Pairing with a strand and covering a helix on a DUF1508 protein

An exposed strand offers backbone groups that need hydrogen-bond partners, while the nonpolar side chains beside it are best kept from water. A binder at such a site has to satisfy both in one orientation. Here the target is a DUF1508 domain-containing protein from Pseudomonadota, and the design is a 72-residue minibinder. The structures are predictions, and every binding outcome is inferred from them without any measurement.

Target sequence: MPAYEIRYRDQNGALTYTFSATCDDDGRARVLAHAMKTPGARLVEVWRDNAMIHARPSVTAARTTSNHMLKAG

Starting binder: HSLSGPLRVNMKLIKRREGKNYVLEANLFVSRGSYSQPIRKVMYFKSKKERKKNLRVFLRKTAKLISFLFFN

A model of the two together, with the target as the first chain:
């Protein structure tokens, strides 16, 4: 079973909450990530093997392209 | 049908600082029957007071996570 890391971020991109757990597959990990989401989370990221396999939502439509610029780091 | 024994939980709770953040970290080893997994959970707070006030919520959400993982 792969190990996953779930990351939650606020509107400023700062981590507010993370957890690691094993899941059967990527689909299960995505369901878990949404099930554990807090109301304040702006971004949910699902990571496996140091690779982000899923992010929801991409930042709001009004700000999506600007947040993908180099300073999002 | 997938229940194969009692749930066993070992949890170590850590209160620490990380930069300007006050942190609650839980390191768990959870098992049920022949299946087990480590779970690590970290939550960040702006103040020690906020962390203290949210400890009960943190623990309740940890129980929800375990339930989701072991009682699909």
């Amino acid at each position: 079973m792969p190990a996953y890391e779930i990351r939650y971020r606020d509107q400023n991109g700062a981590l507010t909450y993370t957890f690691s757990a094993t899941c059967d597959d990527d689909g299960r990990a995505r369901v878990l990530a949404h099930a554990m989401k807090t109301p304040g989370a702006r971004l949910v990221e699902v990571w496996r093997d140091n690779a982000m396999i899923h992010a929801r939502p991409s930042v709001t439509a009004a700000r999506t392209t600007s947040n993908h610029m180099l300073k999002a780091g | 049908h997938s229940l194969s024994g009692p749930l066993r939980v070992n949890m170590k709770l850590i209160k620490r600082r990380e930069g300007k953040n006050y942190v609650l970290e839980a390191n768990l080893f959870v098992s049920r029957g022949s299946y087990s997994q480590p779970i690590r959970k970290v939550m960040y707070f702006k103040s020690k007071k906020e962390r203290k006030k949210n400890l009960r919520v943190f623990l309740r959400k940890t129980a929800k996570l375990i339930s989701f993982l072991f009682f699909n």

The binder's third strand pairs with the target's strand at Thr16, Thr18 and Ser20. The binder's helix lies against target Phe19 and Ala21 and against the target helix bearing Leu32, Ala35 and Met36. Every change is in the binder, and each mutant is made from and compared with the template, the best design so far.

With p.Arg40Gln, predicted binding is reduced. Binder Arg40 shares a backbone hydrogen bond with target Ser20, whereas Gln40 has no stable contact and the binder docks differently. Glutamine has the same backbone groups, so the contacts do not explain why the side chain matters.

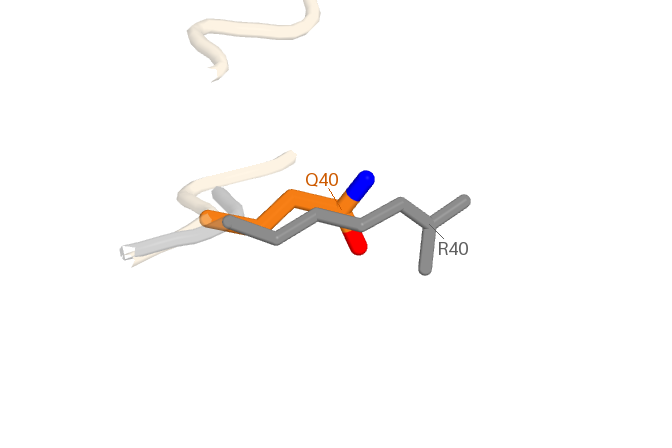
The p.Arg40Gln change, with the old binder overlaid on the new pose and no target residue near enough to draw; close-ups show old side chains in gray, new ones in orange and target residues in blue. In every panel, a dashed line is a polar contact in that particular model; the text goes by what most predictions agree on, which may be fewer bonds.

The mutant combining p.Met43Gln and p.Ser67Arg comes out ahead in the prediction. On the binder strand, Gln43 rests against target Tyr17 as methionine did, and Val42 gains contact with target Thr18. Helix position 67 makes no lasting contact before or after. Neither change can be credited alone, and both enter the template.

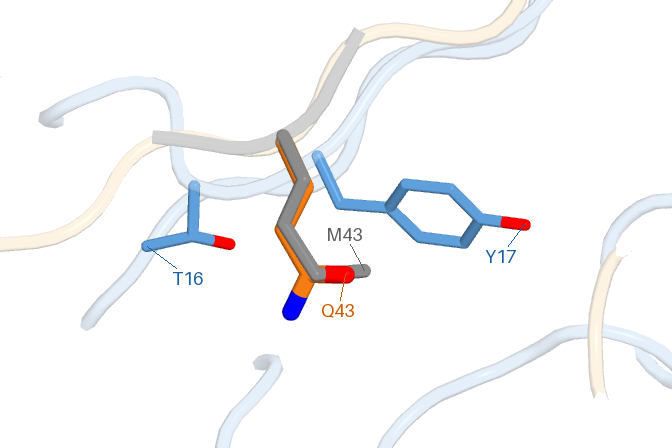
The p.Met43Gln change beside target Thr16 and Tyr17.

Together, p.Gln37Arg and p.Arg40Met make the modelled interaction much weaker. Binder Gln37, on the strand, lies against target Thr22 and hydrogen-bonds to both its backbone and its side chain. Arg37 keeps none of this, Met40 loses the pairing with target Ser20, and the binder adopts another pose.

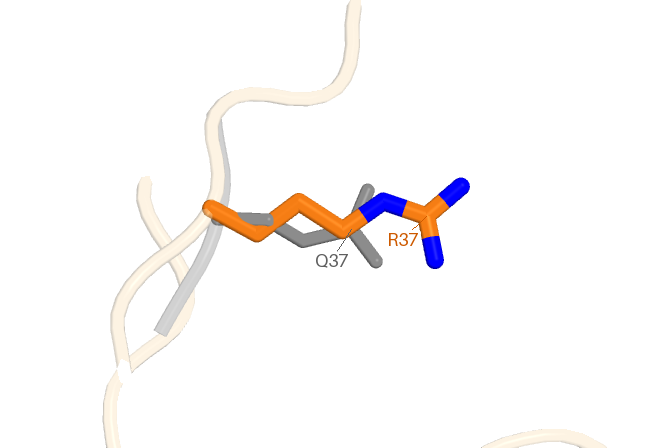
The p.Gln37Arg change, with the old binder overlaid on the new pose and no target residue in range.

The change p.Tyr44Asn is predicted to be damaging. Binder Asn44 keeps the strand pairing with target Thr16 and adds a hydrogen bond to the backbone of target Leu15, but gives up the ring's packing against both. Binder Val42 also leaves target Thr18. The new bond apparently cannot replace a broad aromatic surface.

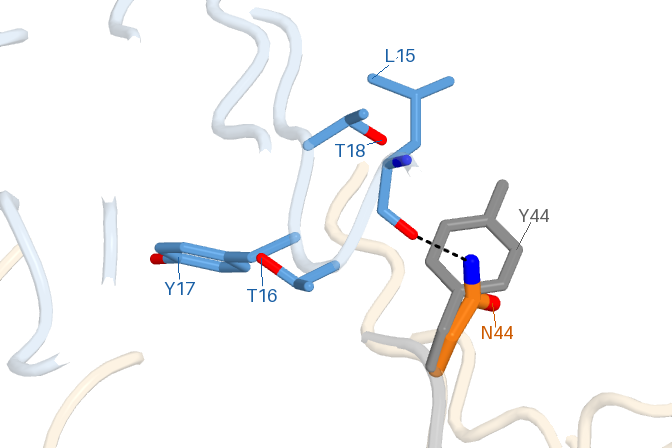
The p.Tyr44Asn change beside target Leu15, Thr16, Tyr17 and Thr18.

Predicted binding is sharply reduced by p.Ile39Glu with p.Arg40Asp. Binder Ile39 only grazes target Ser20, and Arg40 pairs with it. Neither acidic replacement holds a contact, and the binder sits differently. The added negative charge may contribute, but losing Arg40 is unfavorable even with a neutral replacement.

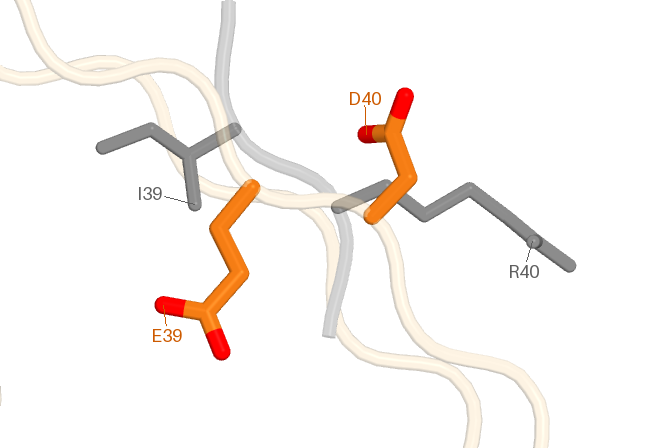
The p.Arg40Asp and p.Ile39Glu changes, with the old binder overlaid on the new pose and no target residue in range.

The pair p.Val42Ala and p.Phe68Tyr falls behind in the prediction. Binder Ala42 keeps its backbone bond to target Thr18 but loses the packing. On the binder helix, Phe68 touches target Arg28, Val31, Leu32 and Ala35 and makes a backbone hydrogen bond with Arg28. Tyr68 trades Arg28 and Val31 for Met36, while binder Leu69 replaces Leu65 against target Leu32. A hydroxyl may suit this largely nonpolar patch poorly, though the smaller Ala42 could also be responsible.

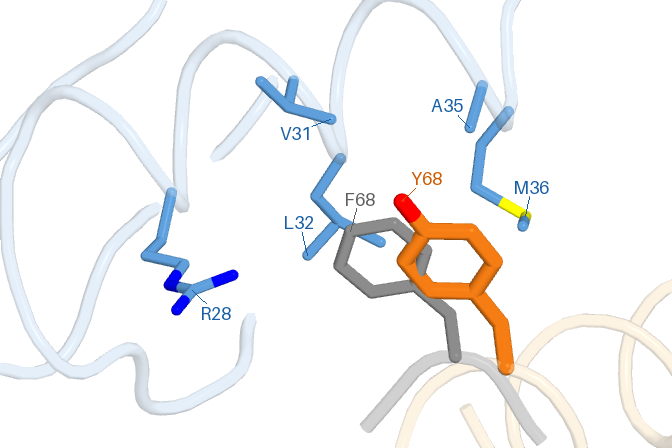
The p.Phe68Tyr change among target Arg28, Val31, Leu32, Ala35 and Met36.

Under p.Lys61Leu, predicted binding is essentially unchanged. Lys61, on the binder helix, just brushes target Met36, Lys37 and Thr38, while leucine settles against Met36. This peripheral nonpolar contact seems to add little, and the template keeps lysine.

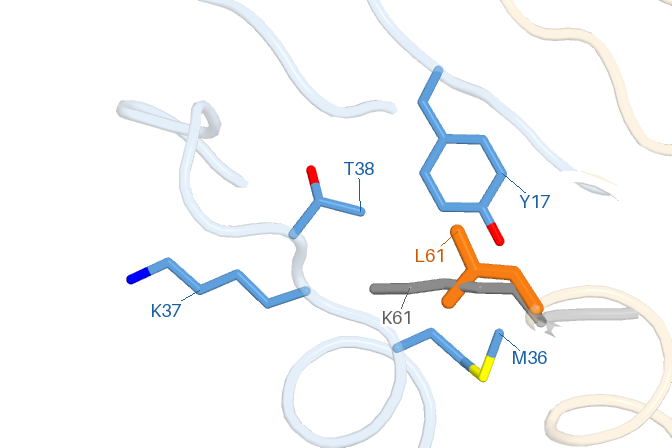
The p.Lys61Leu change near target Tyr17, Met36, Lys37 and Thr38.

Combining p.Tyr35Glu with p.Leu69Asn is predicted to be severely damaging. Tyr35 on the binder strand covers target Met1, and Leu69 on the binder helix covers target Ala21. Both contacts vanish, the pose shifts, and binder Gln37 loses its hold on target Thr22. Polar replacements probably make poor partners for these nonpolar residues, though their separate costs are unknown.

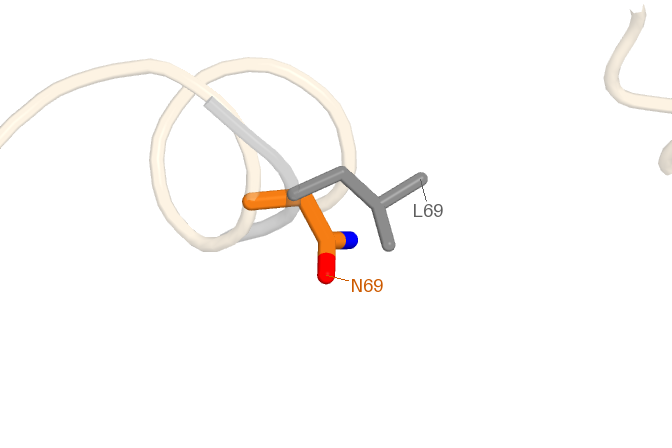
The p.Leu69Asn change, with the old binder overlaid on the new pose and no target residue in range.

The change p.Tyr44Trp is predicted to be tolerated, with no clear gain. Binder Trp44 retains tyrosine's contacts with target Leu15 and Thr16 and reaches Tyr17 and Thr18 too, while binder Val42 loses its Thr18 packing. Considered alongside Asn44, this suggests that either large ring will serve. Tyrosine stays.

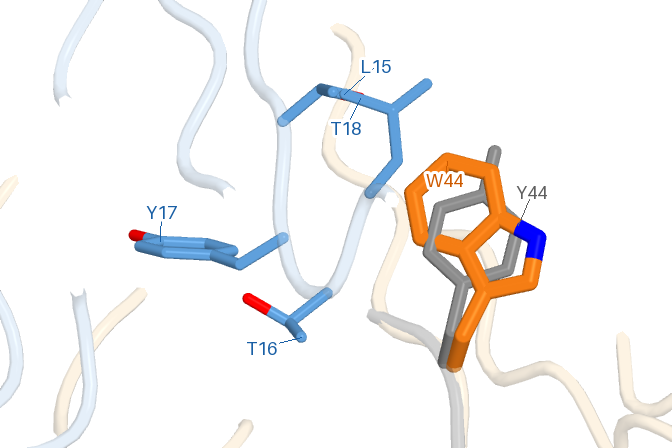
The p.Tyr44Trp change beside target Leu15, Thr16, Tyr17 and Thr18.

With p.Gln37Asn, the modelled interaction stays about as strong. The shorter amide still lies against target Thr22 and bonds to its backbone and side chain, so some variation in length seems acceptable. The template retains glutamine.

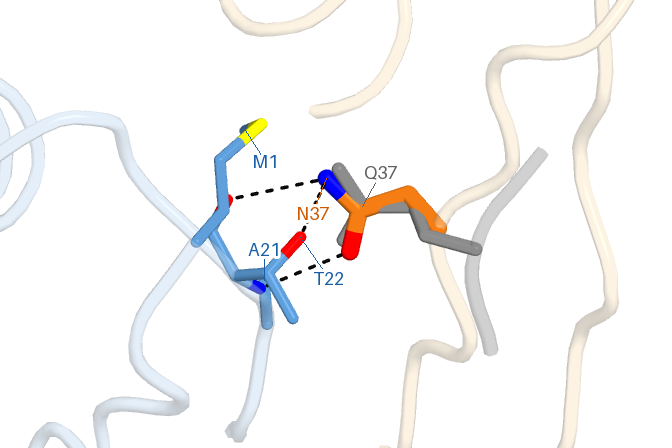
The p.Gln37Asn change near target Met1, Ala21 and Thr22.

The mutant carrying p.Lys64Tyr and p.Leu65Tyr comes out far behind in the prediction. On the binder helix, Lys64 hydrogen-bonds to the backbone of target Ala35 and lies along Met36, and Tyr64 does neither. Tyr65 keeps leucine's contacts with target Phe19, Leu32 and Met36. Binder Phe68 and Val42 lose their packing on target Arg28 and Thr18, although binder Ile39 reaches target Phe19 and Lys41 bonds to target Tyr17. The missing lysine, crowding at position 65, or both could be responsible.

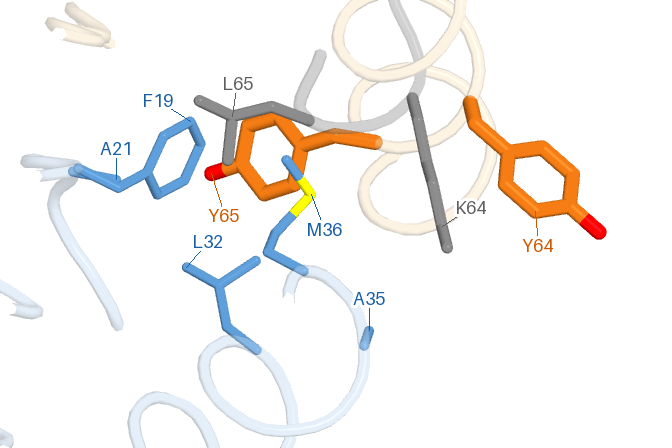
The p.Leu65Tyr and p.Lys64Tyr changes near target Phe19, Ala21, Leu32, Ala35 and Met36.

For p.Ile39Ser with p.Phe68Tyr, the modelled interaction gets much weaker. Binder Ser39 and Arg40 gain hydrogen bonds with target Ser20, and binder Lys41 gains one with target Tyr17. However, Tyr68 touches only target Val31 and Leu32, and binder Val42 and Leu69 lose their packing on target Thr18 and Ala21. Extra polar contacts seem not to offset the lost nonpolar cover.

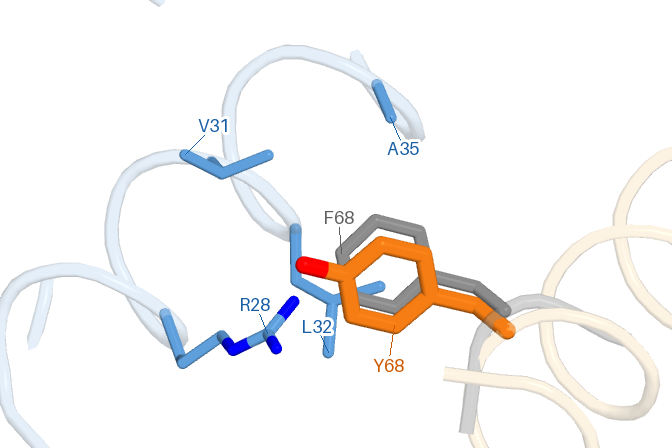
The p.Phe68Tyr change beside target Arg28, Val31, Leu32 and Ala35.

Predicted binding drops steeply with p.Ile39Thr and p.Phe68Arg. Neither new residue holds a contact, the pose shifts, and binder residues 37, 42 and 43 lose their packing along the target strand. A charged side chain is plausibly a poor substitute for the ring against target Leu32, but position 39 changes too.

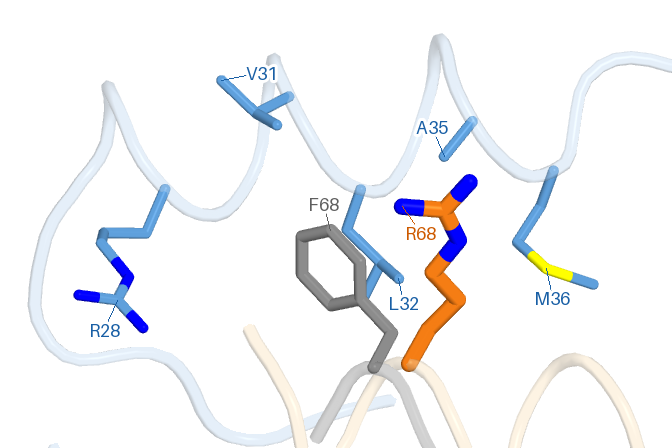
The p.Phe68Arg change near target Arg28, Val31, Leu32, Ala35 and Met36.

The change p.Gln37Asp is predicted to be strongly damaging. Binder Asp37 still touches and hydrogen-bonds to target Thr22, but the bond to its backbone disappears, as does binder Val42's packing on target Thr18. Aspartate resembles asparagine in size but is charged and lacks the amide's hydrogen-bond donor, which suggests that the neutral amide is what matters.

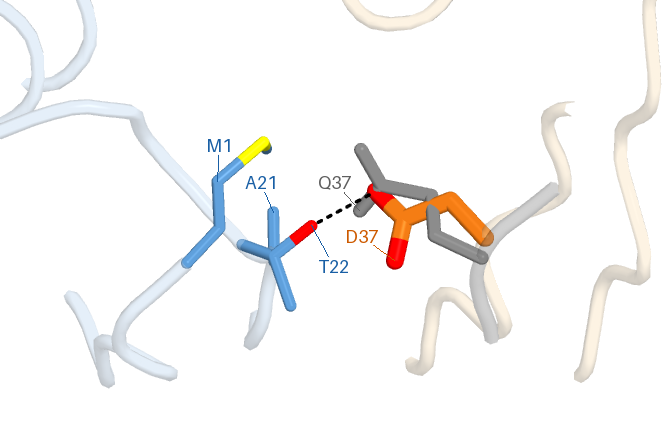
The p.Gln37Asp change near target Met1, Ala21 and Thr22.

With p.Ile39Phe, the mutant lands far behind in the prediction. Where isoleucine skims target Ser20, the ring lies on target Ala21. Binder Leu69 loses that same alanine, and Val42 loses its packing on target Thr18. The larger side chain may displace the binder helix, so a residue with little direct contact can still matter.

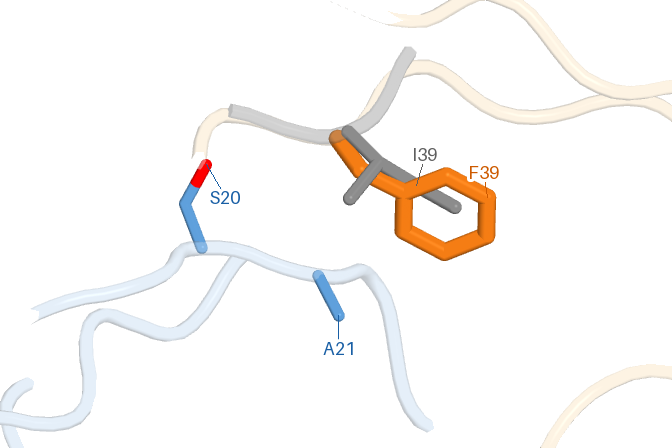
The p.Ile39Phe change beside target Ser20 and Ala21.

With p.Lys41Ser, predicted binding is improved. Lys41 on the binder strand lies across target Tyr17 and Phe19, whereas serine hydrogen-bonds to Tyr17. Binder Tyr44 and Lys61 now touch that tyrosine too, and Gln43 bonds to the backbone of target Thr16. Binder Val42 gives up packing on target Thr18, and Phe68 on target Arg28 and Val31. The small side chain may let its neighbors close around Tyr17, and it joins the template.

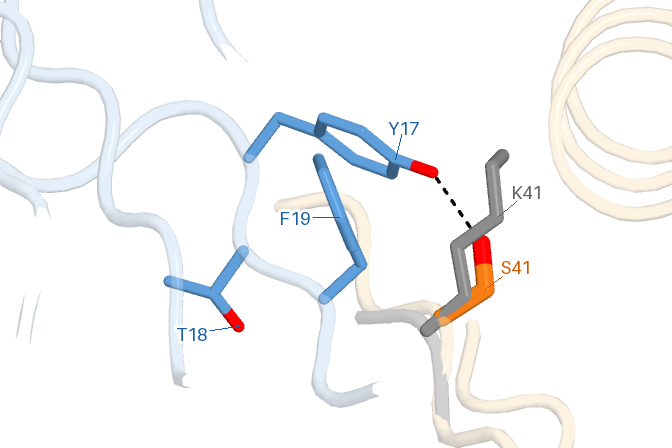
The p.Lys41Ser change beside target Tyr17, Thr18 and Phe19.

The best design overall carries p.Lys41Ser, p.Met43Gln and p.Ser67Arg. It comes out far ahead of the starting binder in the prediction, and its interface is modelled with confidence.

Final binder: HSLSGPLRVNMKLIKRREGKNYVLEANLFVSRGSYSQPIRSVQYFKSKKERKKNLRVFLRKTAKLIRFLFFN

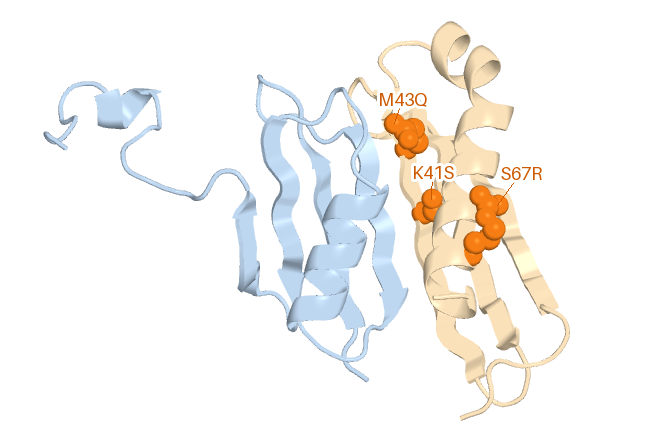
The final complex, with the target in pale blue, the binder in pale orange and side chains that differ from the start as orange spheres.

Along the target strand, the predictions favor backbone pairing from binder positions 40, 42 and 44 to target Ser20, Thr18 and Thr16, with arginine kept at 40 and a large aromatic at 44. They favor a neutral amide at binder position 37 for target Thr22, and serine at 41, alongside Gln43, for target Tyr17. Isoleucine remains the preferred residue at binder position 39, while position 61 accepts lysine or leucine.

On the binder helix, the predictions favor nonpolar Leu65, Phe68 and Leu69 over target Phe19, Ala21, Leu32, Ala35 and Met36, with binder Lys64 bonding to the Ala35 backbone. Binder Tyr35 covers target Met1. The evidence for these positions comes from paired changes and is less certain. The predictions argue against charge at binder position 37, an aromatic ring at 39, a small polar residue at 44, and trading nonpolar cover for extra hydrogen bonds.